Mutating an antibody Fv against a DUF3343 protein

A methionine projected from a helix at the center of the site, offering a hydrophobic surface among mostly polar neighbors. The target was a DUF3343 domain-containing protein from Anaerotruncus colihominis, and the binder was an antibody Fv. Every structure and outcome here was a computational prediction, not a laboratory measurement.

Target sequence: MTGYGVIAFESTHLAMQAERRLREAFPIAMMPTPRSITASCGISVRFSLADLDAVTEAMRSIGPDGGWQVHCL

Starting Fv: VH: EVQLVQSGAEVKKPGSSVKVSCKASGGTFSTLLISWVRQAPGQGLEWMGVIMSSIGYTNYAQKFQGRVTITADESTSTAYMELSSLRSEDTAVYYCARSDSEEYYVGGMAYWGQGTLVTVSS VL: NFMLTQPHSVSESPGKTVTISCTRSSGNVRINGVQWYQQRPGSAPTTVIYDHTKRFSGVPDRFSGSIDSSSNSASLTISGLKTEDEADYYCQSEDSSNREEVFGGGTKLTVL

Structure prediction before any mutation:
């Protein structure tokens, strides 16, 4: 199986904050928000699905409710 | 040590285009946000758009959509803003601004260039 | 019609404290960061506050930022005012609905 996780954001502010915080603990990359994902910000964070639970838990402390969503692609 | 050096002042006729350059130093250019902001004489700051070249991302204010093009050359760490169909109300100082590599998002505008005066006169 | 509203001007004496407000017309101040910039006459803007409350490198402690979620607003507070603080101050935040960065109209601070 070849897949990856994507975090999409409702603001550029949150996208850049999340990248800053997550790169301290996880191998991540910035990417354009995939066309299949509806989000207010065109910048997303890609991560390994092996880290899904840990990344999702980290995001609960980084961004406010309603500002981010995790997608498995 | 972060510097944004912009091209020199320009005088343009209505209907023409202008292309302002912004050479950035310090940090990894391609993963930074480079923003363009203008200020008409005696007026406030007006955001025009942004680029992040590493992911091919650009975004423009609706007011300038169709007239503005923001590009970057990663090999020279230089961003460009081109504004077409110039009118007298486009007379302004044009600034580039860059995000910070350590405080990654500072509105995308942590460090500012010196500004480039563009005068549009008949 | 998203807007950031600032007072047009404020004035105060040296050594005193001034607060400049910045109110978002819509959205959520917590989801979209608020930045503050200082612009002295004839100069490019410089960053003072980012992410609502954080001082940018080299900014004196007498500059502080805050937010108020209930009024959807941010504030810049300058204590111990000095004459060199006389400048225009702009707040800036993001309009998520159209993916634009937006500046407030600016506040002229006079120190007299």
């Amino acid at each position: 199986m070849t897949g990856y996780g994507v975090i999409a954001f409702e603001s550029t502010h949150l996208a850049m904050q999340a990248e800053r915080r997550l790169r301290e603990a996880f191998p991540i990359a910035m990417m354009p928000t995939p066309r299949s994902i509806t989000a207010s910000c065109g910048i997303s964070v890609r991560f390994s699905l092996a880290d899904l639970d840990a990344v999702t838990e980290a995001m609960r402390s980084i961004g406010p409710d309603g500002g981010w969503q995790v997608h498995c692609l | 040590e972060v510097q944004l050096v912009q091209s020199g002042a320009e005088v343009k006729k209505p209907g023409s285009s202008v292309k302002v350059s912004c050479k950035a130093s310090g940090g990894t250019f391609s993963t930074l946000l480079i923003s363009w902001v203008r200020q008409a004489p005696g007026q406030g700051l007006e955001w025009m758009g942004v680029i992040m070249s590493s992911i091919g991302y650009t975004n423009y204010a609706q007011k300038f959509q169709g007239r503005v093009t923001i590009t970057a050359d990663e090999s020279t760490s230089t961003a460009y803003m081109e504004l077409s169909s110039l009118r007298s109300e486009d007379t302004a100082v044009y600034y580039c601004a860059r995000s910070d590599s350590e405080e990654y998002y500072v509105g995308g505008m942590a460090y500012w260039g010196q500004g480039t005066l563009v005068t549009v006169s008949s | 019609n998203f807007m950031l509203t600032q007072p047009h001007s404020v004035s105060e004496s040296p050594g005193k404290t001034v607060t400049i407000s910045c109110t978002r017309s819509s959205g959520n101040v917590r989801i979209n960061g608020v930045q503050w910039y200082q612009q002295r006459p004839g100069s490019a803007p410089t960053t003072v506050i980012y992410d609502h409350t954080k001082r940018f490198s080299g900014v004196p402690d007498r500059f502080s930022g805050s937010i108020d979620s209930s009024s959807n607003s941010a504030s810049l507070t300058i204590s111990g005012l000095k004459t060199e603080d006389e400048a225009d101050y702009y707040c800036q935040s993001e309009d998520s609905s159209n993916r634009e960065e937006v500046f407030g109209g600016g506040t002229k601070l006079t120190v007299l």

Binder residues are marked HC (heavy chain) or LC (light chain) and numbered sequentially along each chain; unmarked residues are the target's. At the start, HC Leu33, Met52, Tyr104 and Tyr105 surrounded that methionine, Met16, while HC Ile55 lay against the neighboring strands. The light chain supplied most of the hydrogen bonds, around Glu10 to His13 and Ser40.

1. With LC arginine 99 mutated to glycine in CDR-L3, computed binding went down. The arginine had rested on Ser40 and hydrogen-bonded to the backbone of Ala39 and Ser40. Glycine held no lasting contact, and a new hydrogen bond from the LC Ser96 backbone to Ser40 apparently did not compensate.

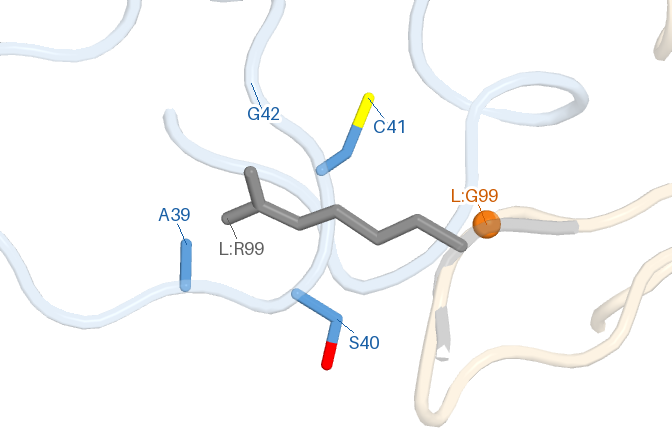
LC arginine 99 (gray) to glycine (orange), with target residues Ala39 to Gly42 in blue. Here and below, any dashes link polar atoms that lie close in one sampled model; the description keeps to bonds found in a majority of the models.

2. HC methionine 52 to lysine, paired with LC glycine 33 to tyrosine, scored below the start. The lysine exchanged packing against Met16 and Met30 for a salt bridge to Glu19, and the tyrosine settled against His13. Losing hydrophobic cover may have outweighed these gains, though either mutation could have been responsible.

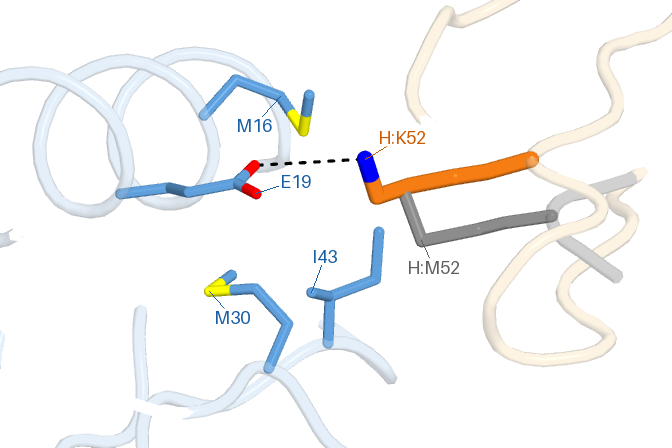
HC methionine 52 to lysine, near Met16, Glu19 and Met30.

3. Combining HC tyrosine 104 to isoleucine with LC glutamate 94 to valine sent computed binding far down. The Fv could no longer be placed reliably. The tyrosine had covered Met16 and Arg20, while the glutamate had hydrogen-bonded to Thr12 and the backbone of Thr12 and His13, something a valine side chain cannot do.

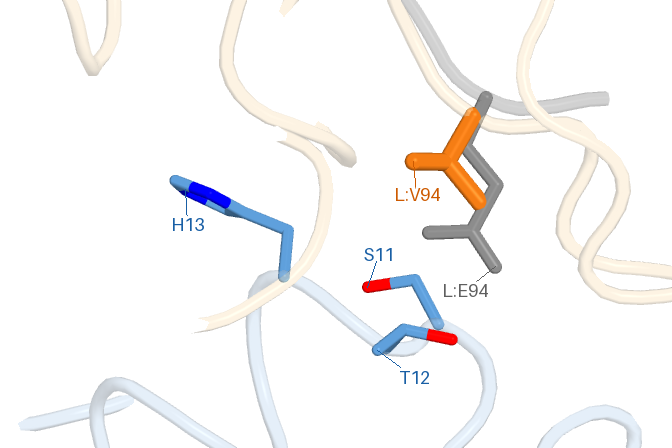
LC glutamate 94 to valine, overlaid on the earlier pose beside Ser11, Thr12 and His13.

4. The design with HC leucine 33 to isoleucine and HC tyrosine 105 to phenylalanine was expected to be a much weaker binder. Both original residues had touched Met16, and the tyrosine also met Thr12 and His13. No dependable pose emerged to show whether the shifted branch or the missing hydroxyl mattered.

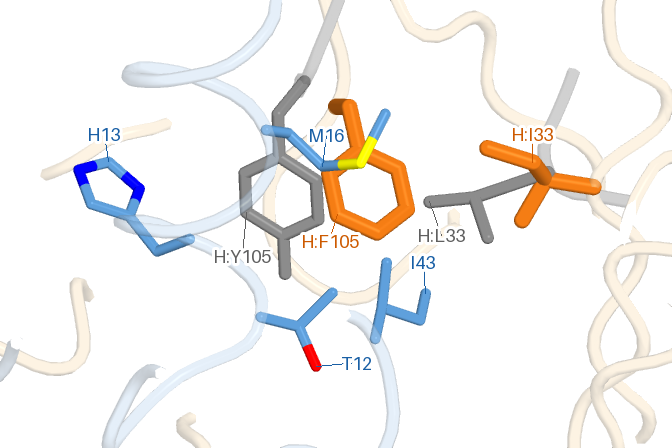
HC leucine 33 to isoleucine and HC tyrosine 105 to phenylalanine, with Thr12, His13 and Met16.

5. HC methionine 52 to tryptophan plus HC glutamate 102 to tyrosine scored below the start. Tryptophan kept Met16 and Met30 and reached Ile43, but HC Ile55 lost Pro32 and Ile43, suggesting crowding within CDR-H2. The tyrosine only grazed Arg23, and its backbone no longer bonded to Arg20.

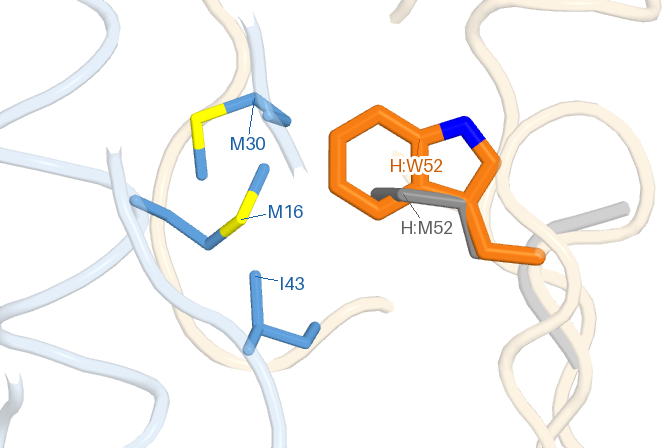
HC methionine 52 to tryptophan, among Met16, Met30 and Ile43.

6. Computed binding went down with LC asparagine 32 to serine and LC arginine 99 to leucine. The Fv shifted, with leucine lying against Ile28 and Ala29 instead of bonding to the Ser40 loop, perhaps because it suited a nonpolar surface. Serine lost the asparagine's glancing contact with Ser11 and His13.

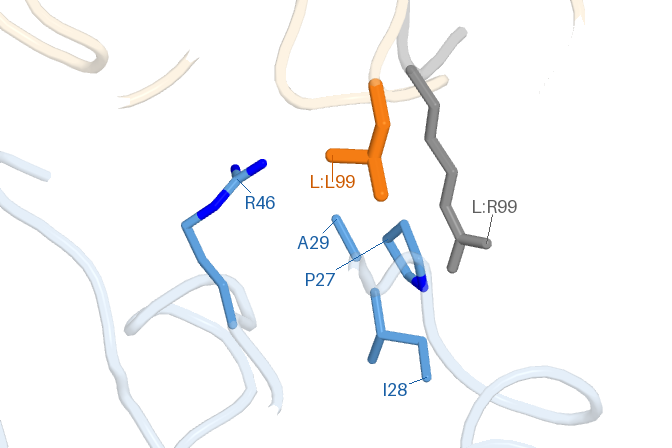
LC arginine 99 to leucine near Ile28 and Ala29, with the old binder overlaid on the new pose.

7. HC isoleucine 55 to methionine, together with HC glutamate 102 to lysine, scored far below the start. The isoleucine had fitted against Met30, Met31, Pro32 and Ile43, whereas the glutamate had bonded to Arg20 through its backbone. A poorer fit on the strands was plausible, but the pose was too uncertain to tell.

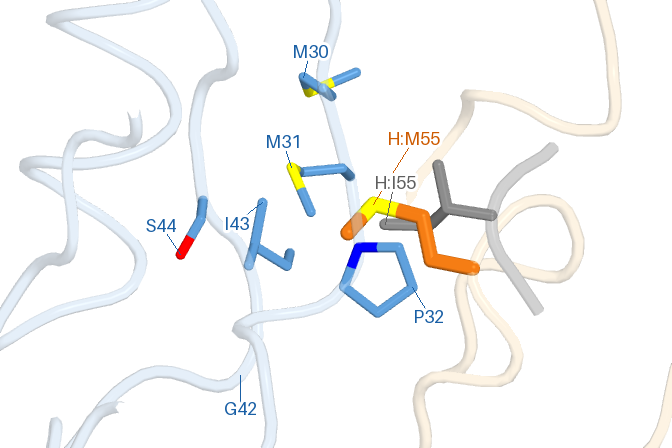
HC isoleucine 55 to methionine, with Met30, Met31, Pro32 and Ile43.

8. Mutating LC glycine 33 to asparagine alone brought computed binding down sharply. This CDR-L1 glycine had only brushed His13, and the mutant had no convincing pose, so contacts did not explain the loss. The loop may have relied on glycine's backbone freedom.

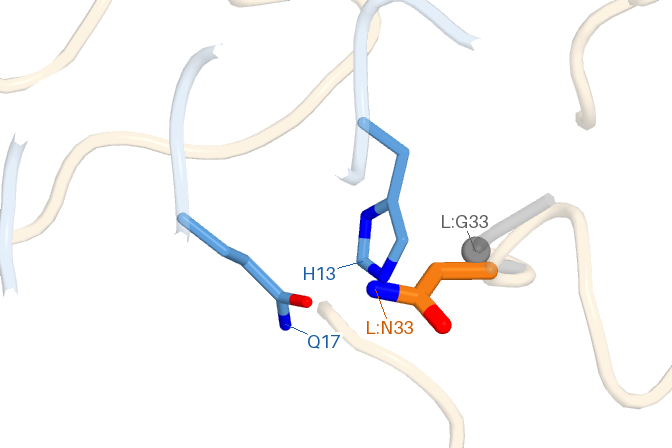
LC glycine 33 to asparagine, overlaid on the earlier pose beside His13 and Gln17.

9. With HC glutamate 103 mutated to lysine, computed binding went up. The glutamate, in CDR-H3, had lacked a stable partner, while lysine lay against Glu24 and formed a salt bridge with it. Matching that acidic spot on the helix probably explained the gain. HC Tyr105 also picked up Gln17, although HC Tyr104 left Arg20. This became the best design so far.

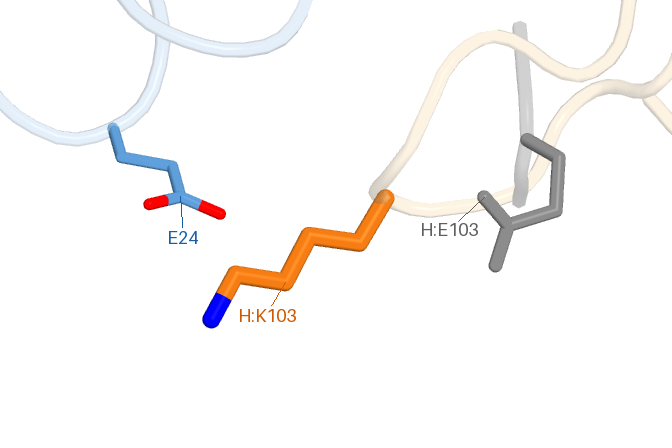
HC glutamate 103 to lysine beside Glu24, with the old binder overlaid on the new pose.

10. HC tyrosine 105 to threonine scored below the best design so far. The ring had stretched across His13, Met16 and Gln17. Threonine kept none of these contacts, presumably being too short to reach the helix.

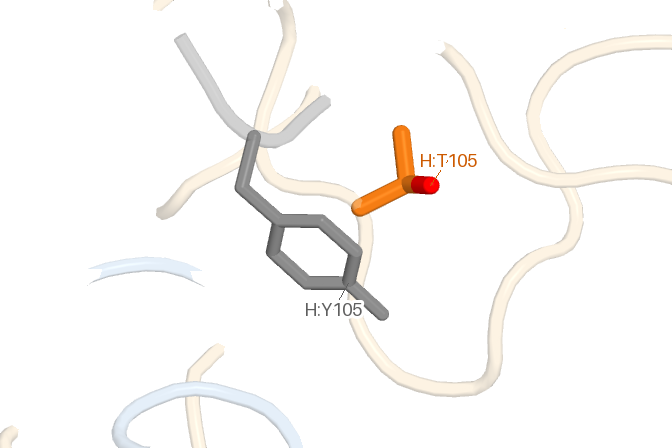
HC tyrosine 105 to threonine, with the old binder overlaid on the new pose.

11. HC serine 101 to glutamate and HC lysine 103 to tyrosine gave what was expected to be a much weaker binder. The Glu24 salt bridge disappeared, and tyrosine found no replacement. The new glutamate's backbone bonded to Arg20, but those of HC Asp100 and Glu102 let go of it, suggesting a wider disturbance of CDR-H3.

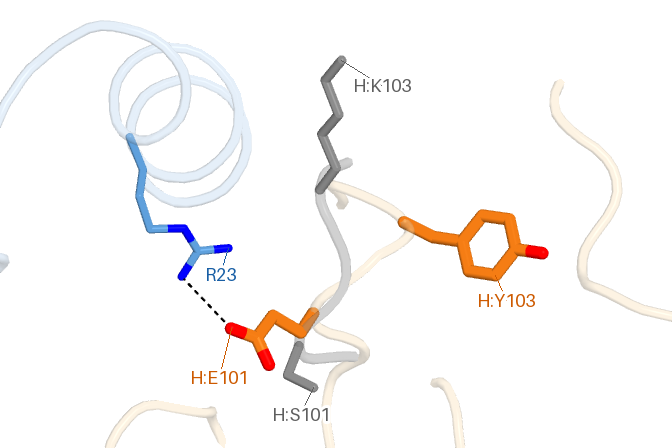
HC serine 101 to glutamate and HC lysine 103 to tyrosine near Arg23, with the old binder overlaid on the new pose.

12. LC asparagine 32 to aspartate with LC arginine 99 to phenylalanine scored far below the best design so far. The Fv docked differently, with phenylalanine against Tyr4, Met31, Pro34 and Leu73, and aspartate skimming Arg35 and Ser36. As in design 6, a hydrophobic residue at LC 99 accompanied departure from the Ser40 loop.

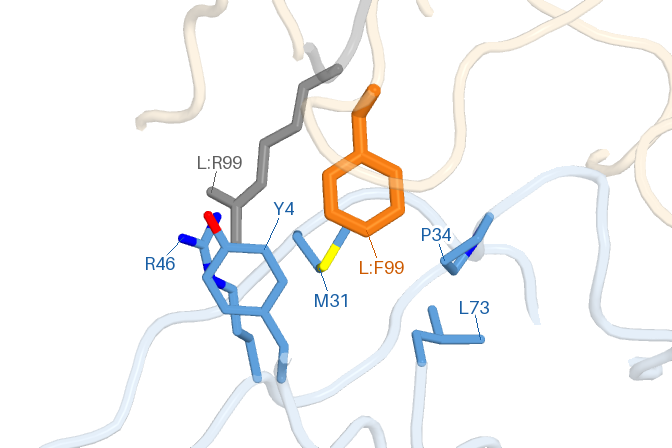
LC arginine 99 to phenylalanine among Tyr4, Met31, Pro34 and Leu73, with the old binder overlaid on the new pose.

13. Computed binding went down steeply for HC leucine 33 to isoleucine with HC tyrosine 105 to arginine. Both new residues still touched Met16. Arginine gave up His13 and Gln17 for a salt bridge to Glu19, which brought it close to Arg23, a likely source of repulsion.

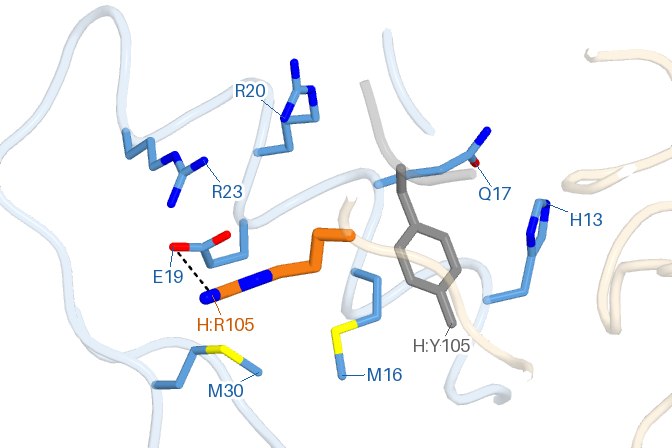
HC tyrosine 105 to arginine, with Met16, Glu19 and Arg23.

14. The design with HC valine 106 to threonine and LC asparagine 32 to phenylalanine was expected to be a stronger binder, and both mutations were carried forward. Phenylalanine rested on Ser11, which asparagine had only grazed, and LC Arg99 gained a salt bridge and a hydrogen bond with Glu10. Neither residue at HC 106 held the target, though an indirect contribution remained possible.

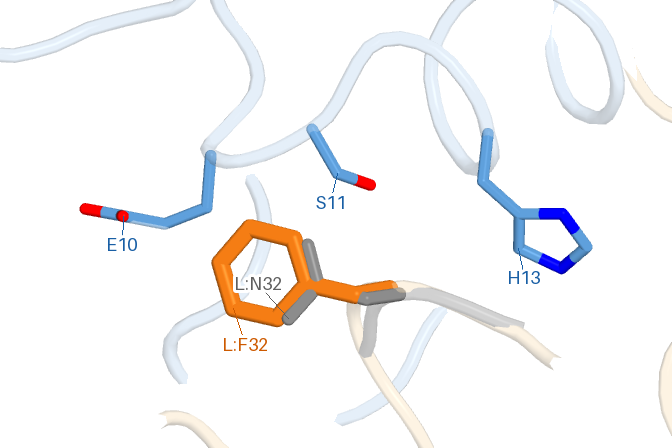
LC asparagine 32 to phenylalanine, beside Glu10, Ser11 and His13.

15. LC phenylalanine 32 back to asparagine, with LC arginine 99 to asparagine, scored above design 14 and became the best design so far. LC Asn99 lost the salt bridge but kept the Glu10 backbone bond and Cys41 contact, and hydrogen-bonded to Ser40. LC Asn32 now bonded to Ser11 and, through its backbone, His13, while LC Arg30 paired with Asp65. The short amides may have let the light chain seat more snugly, but their effects were not separated.

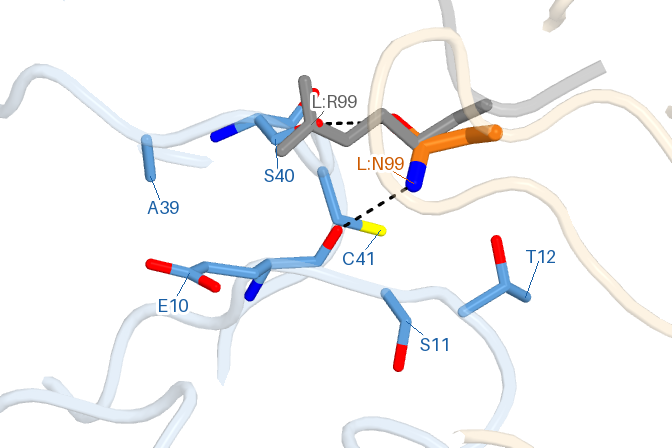
LC arginine 99 to asparagine, with Glu10, Ser40 and Cys41.

16. After HC aspartate 100 to serine and HC tyrosine 105 to arginine, computed binding went down. Serine lost the aspartate's backbone bond to Arg20, though HC Ser101 took over that role. Arginine again left His13 and reached Glu19, with nearby Arg23 probably offsetting the salt bridge.

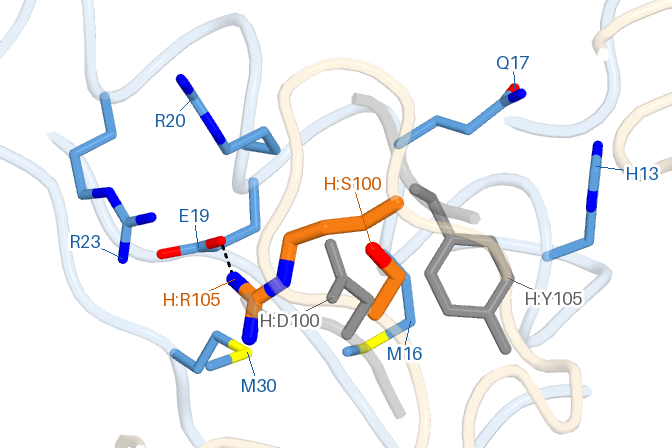
HC aspartate 100 to serine and HC tyrosine 105 to arginine, with Glu19, Arg20 and Arg23.

17. HC tyrosine 57 to tryptophan plus LC glycine 33 to tyrosine scored below the best design so far. Tryptophan simply preserved the contacts with Gly42 and Ile43. The new tyrosine lay against His13, but LC Asn32 lost its hydrogen bonds and LC Arg30 its salt bridge, suggesting that the ring had unsettled CDR-L1.

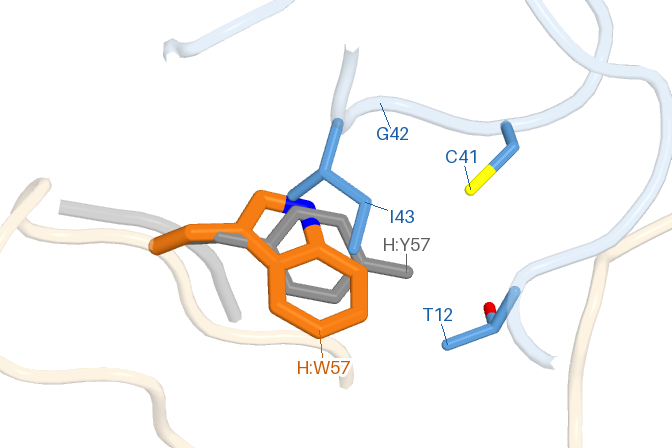
HC tyrosine 57 to tryptophan, beside Gly42 and Ile43.

Design 15 was the best overall, with a confidently predicted interface, and was expected to be a much stronger binder than the start. It carried HC glutamate 103 to lysine, HC valine 106 to threonine and LC arginine 99 to asparagine.

Final Fv: VH: EVQLVQSGAEVKKPGSSVKVSCKASGGTFSTLLISWVRQAPGQGLEWMGVIMSSIGYTNYAQKFQGRVTITADESTSTAYMELSSLRSEDTAVYYCARSDSEKYYTGGMAYWGQGTLVTVSS VL: NFMLTQPHSVSESPGKTVTISCTRSSGNVRINGVQWYQQRPGSAPTTVIYDHTKRFSGVPDRFSGSIDSSSNSASLTISGLKTEDEADYYCQSEDSSNNEEVFGGGTKLTVL

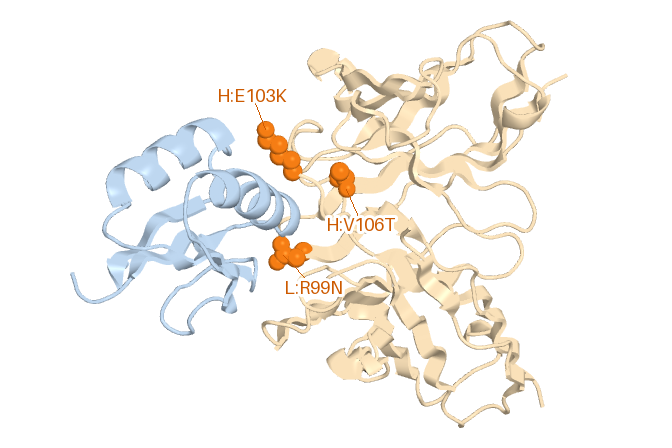
The final complex, with the target pale blue, the binder pale orange and side chains differing from the start as orange spheres.

For this target, the predictions favored a hydrophobic center with polar edges. HC Leu33 and Met52 covered Met16, HC Tyr105 spanned His13 to Gln17, and HC Ile55 and Tyr57 covered the patch around Ile43. Farther along the helix, they favored CDR-H3 backbone bonds to Arg20 and Arg23 and a positive charge at HC 103 facing Glu24, the only gain traced to a single mutation. In the light chain, they favored hydrogen-bonding side chains: glutamate at LC 94 and asparagines together at LC 32 and 99.

The changes to avoid, on these predictions, were shortening HC Tyr105, replacing LC Gly33 and removing the side chain at LC 99. Arginine at HC 105, hydrophobic residues at LC 99 and even conservative swaps in the hydrophobic center were also disfavored, though only ever tested alongside another mutation.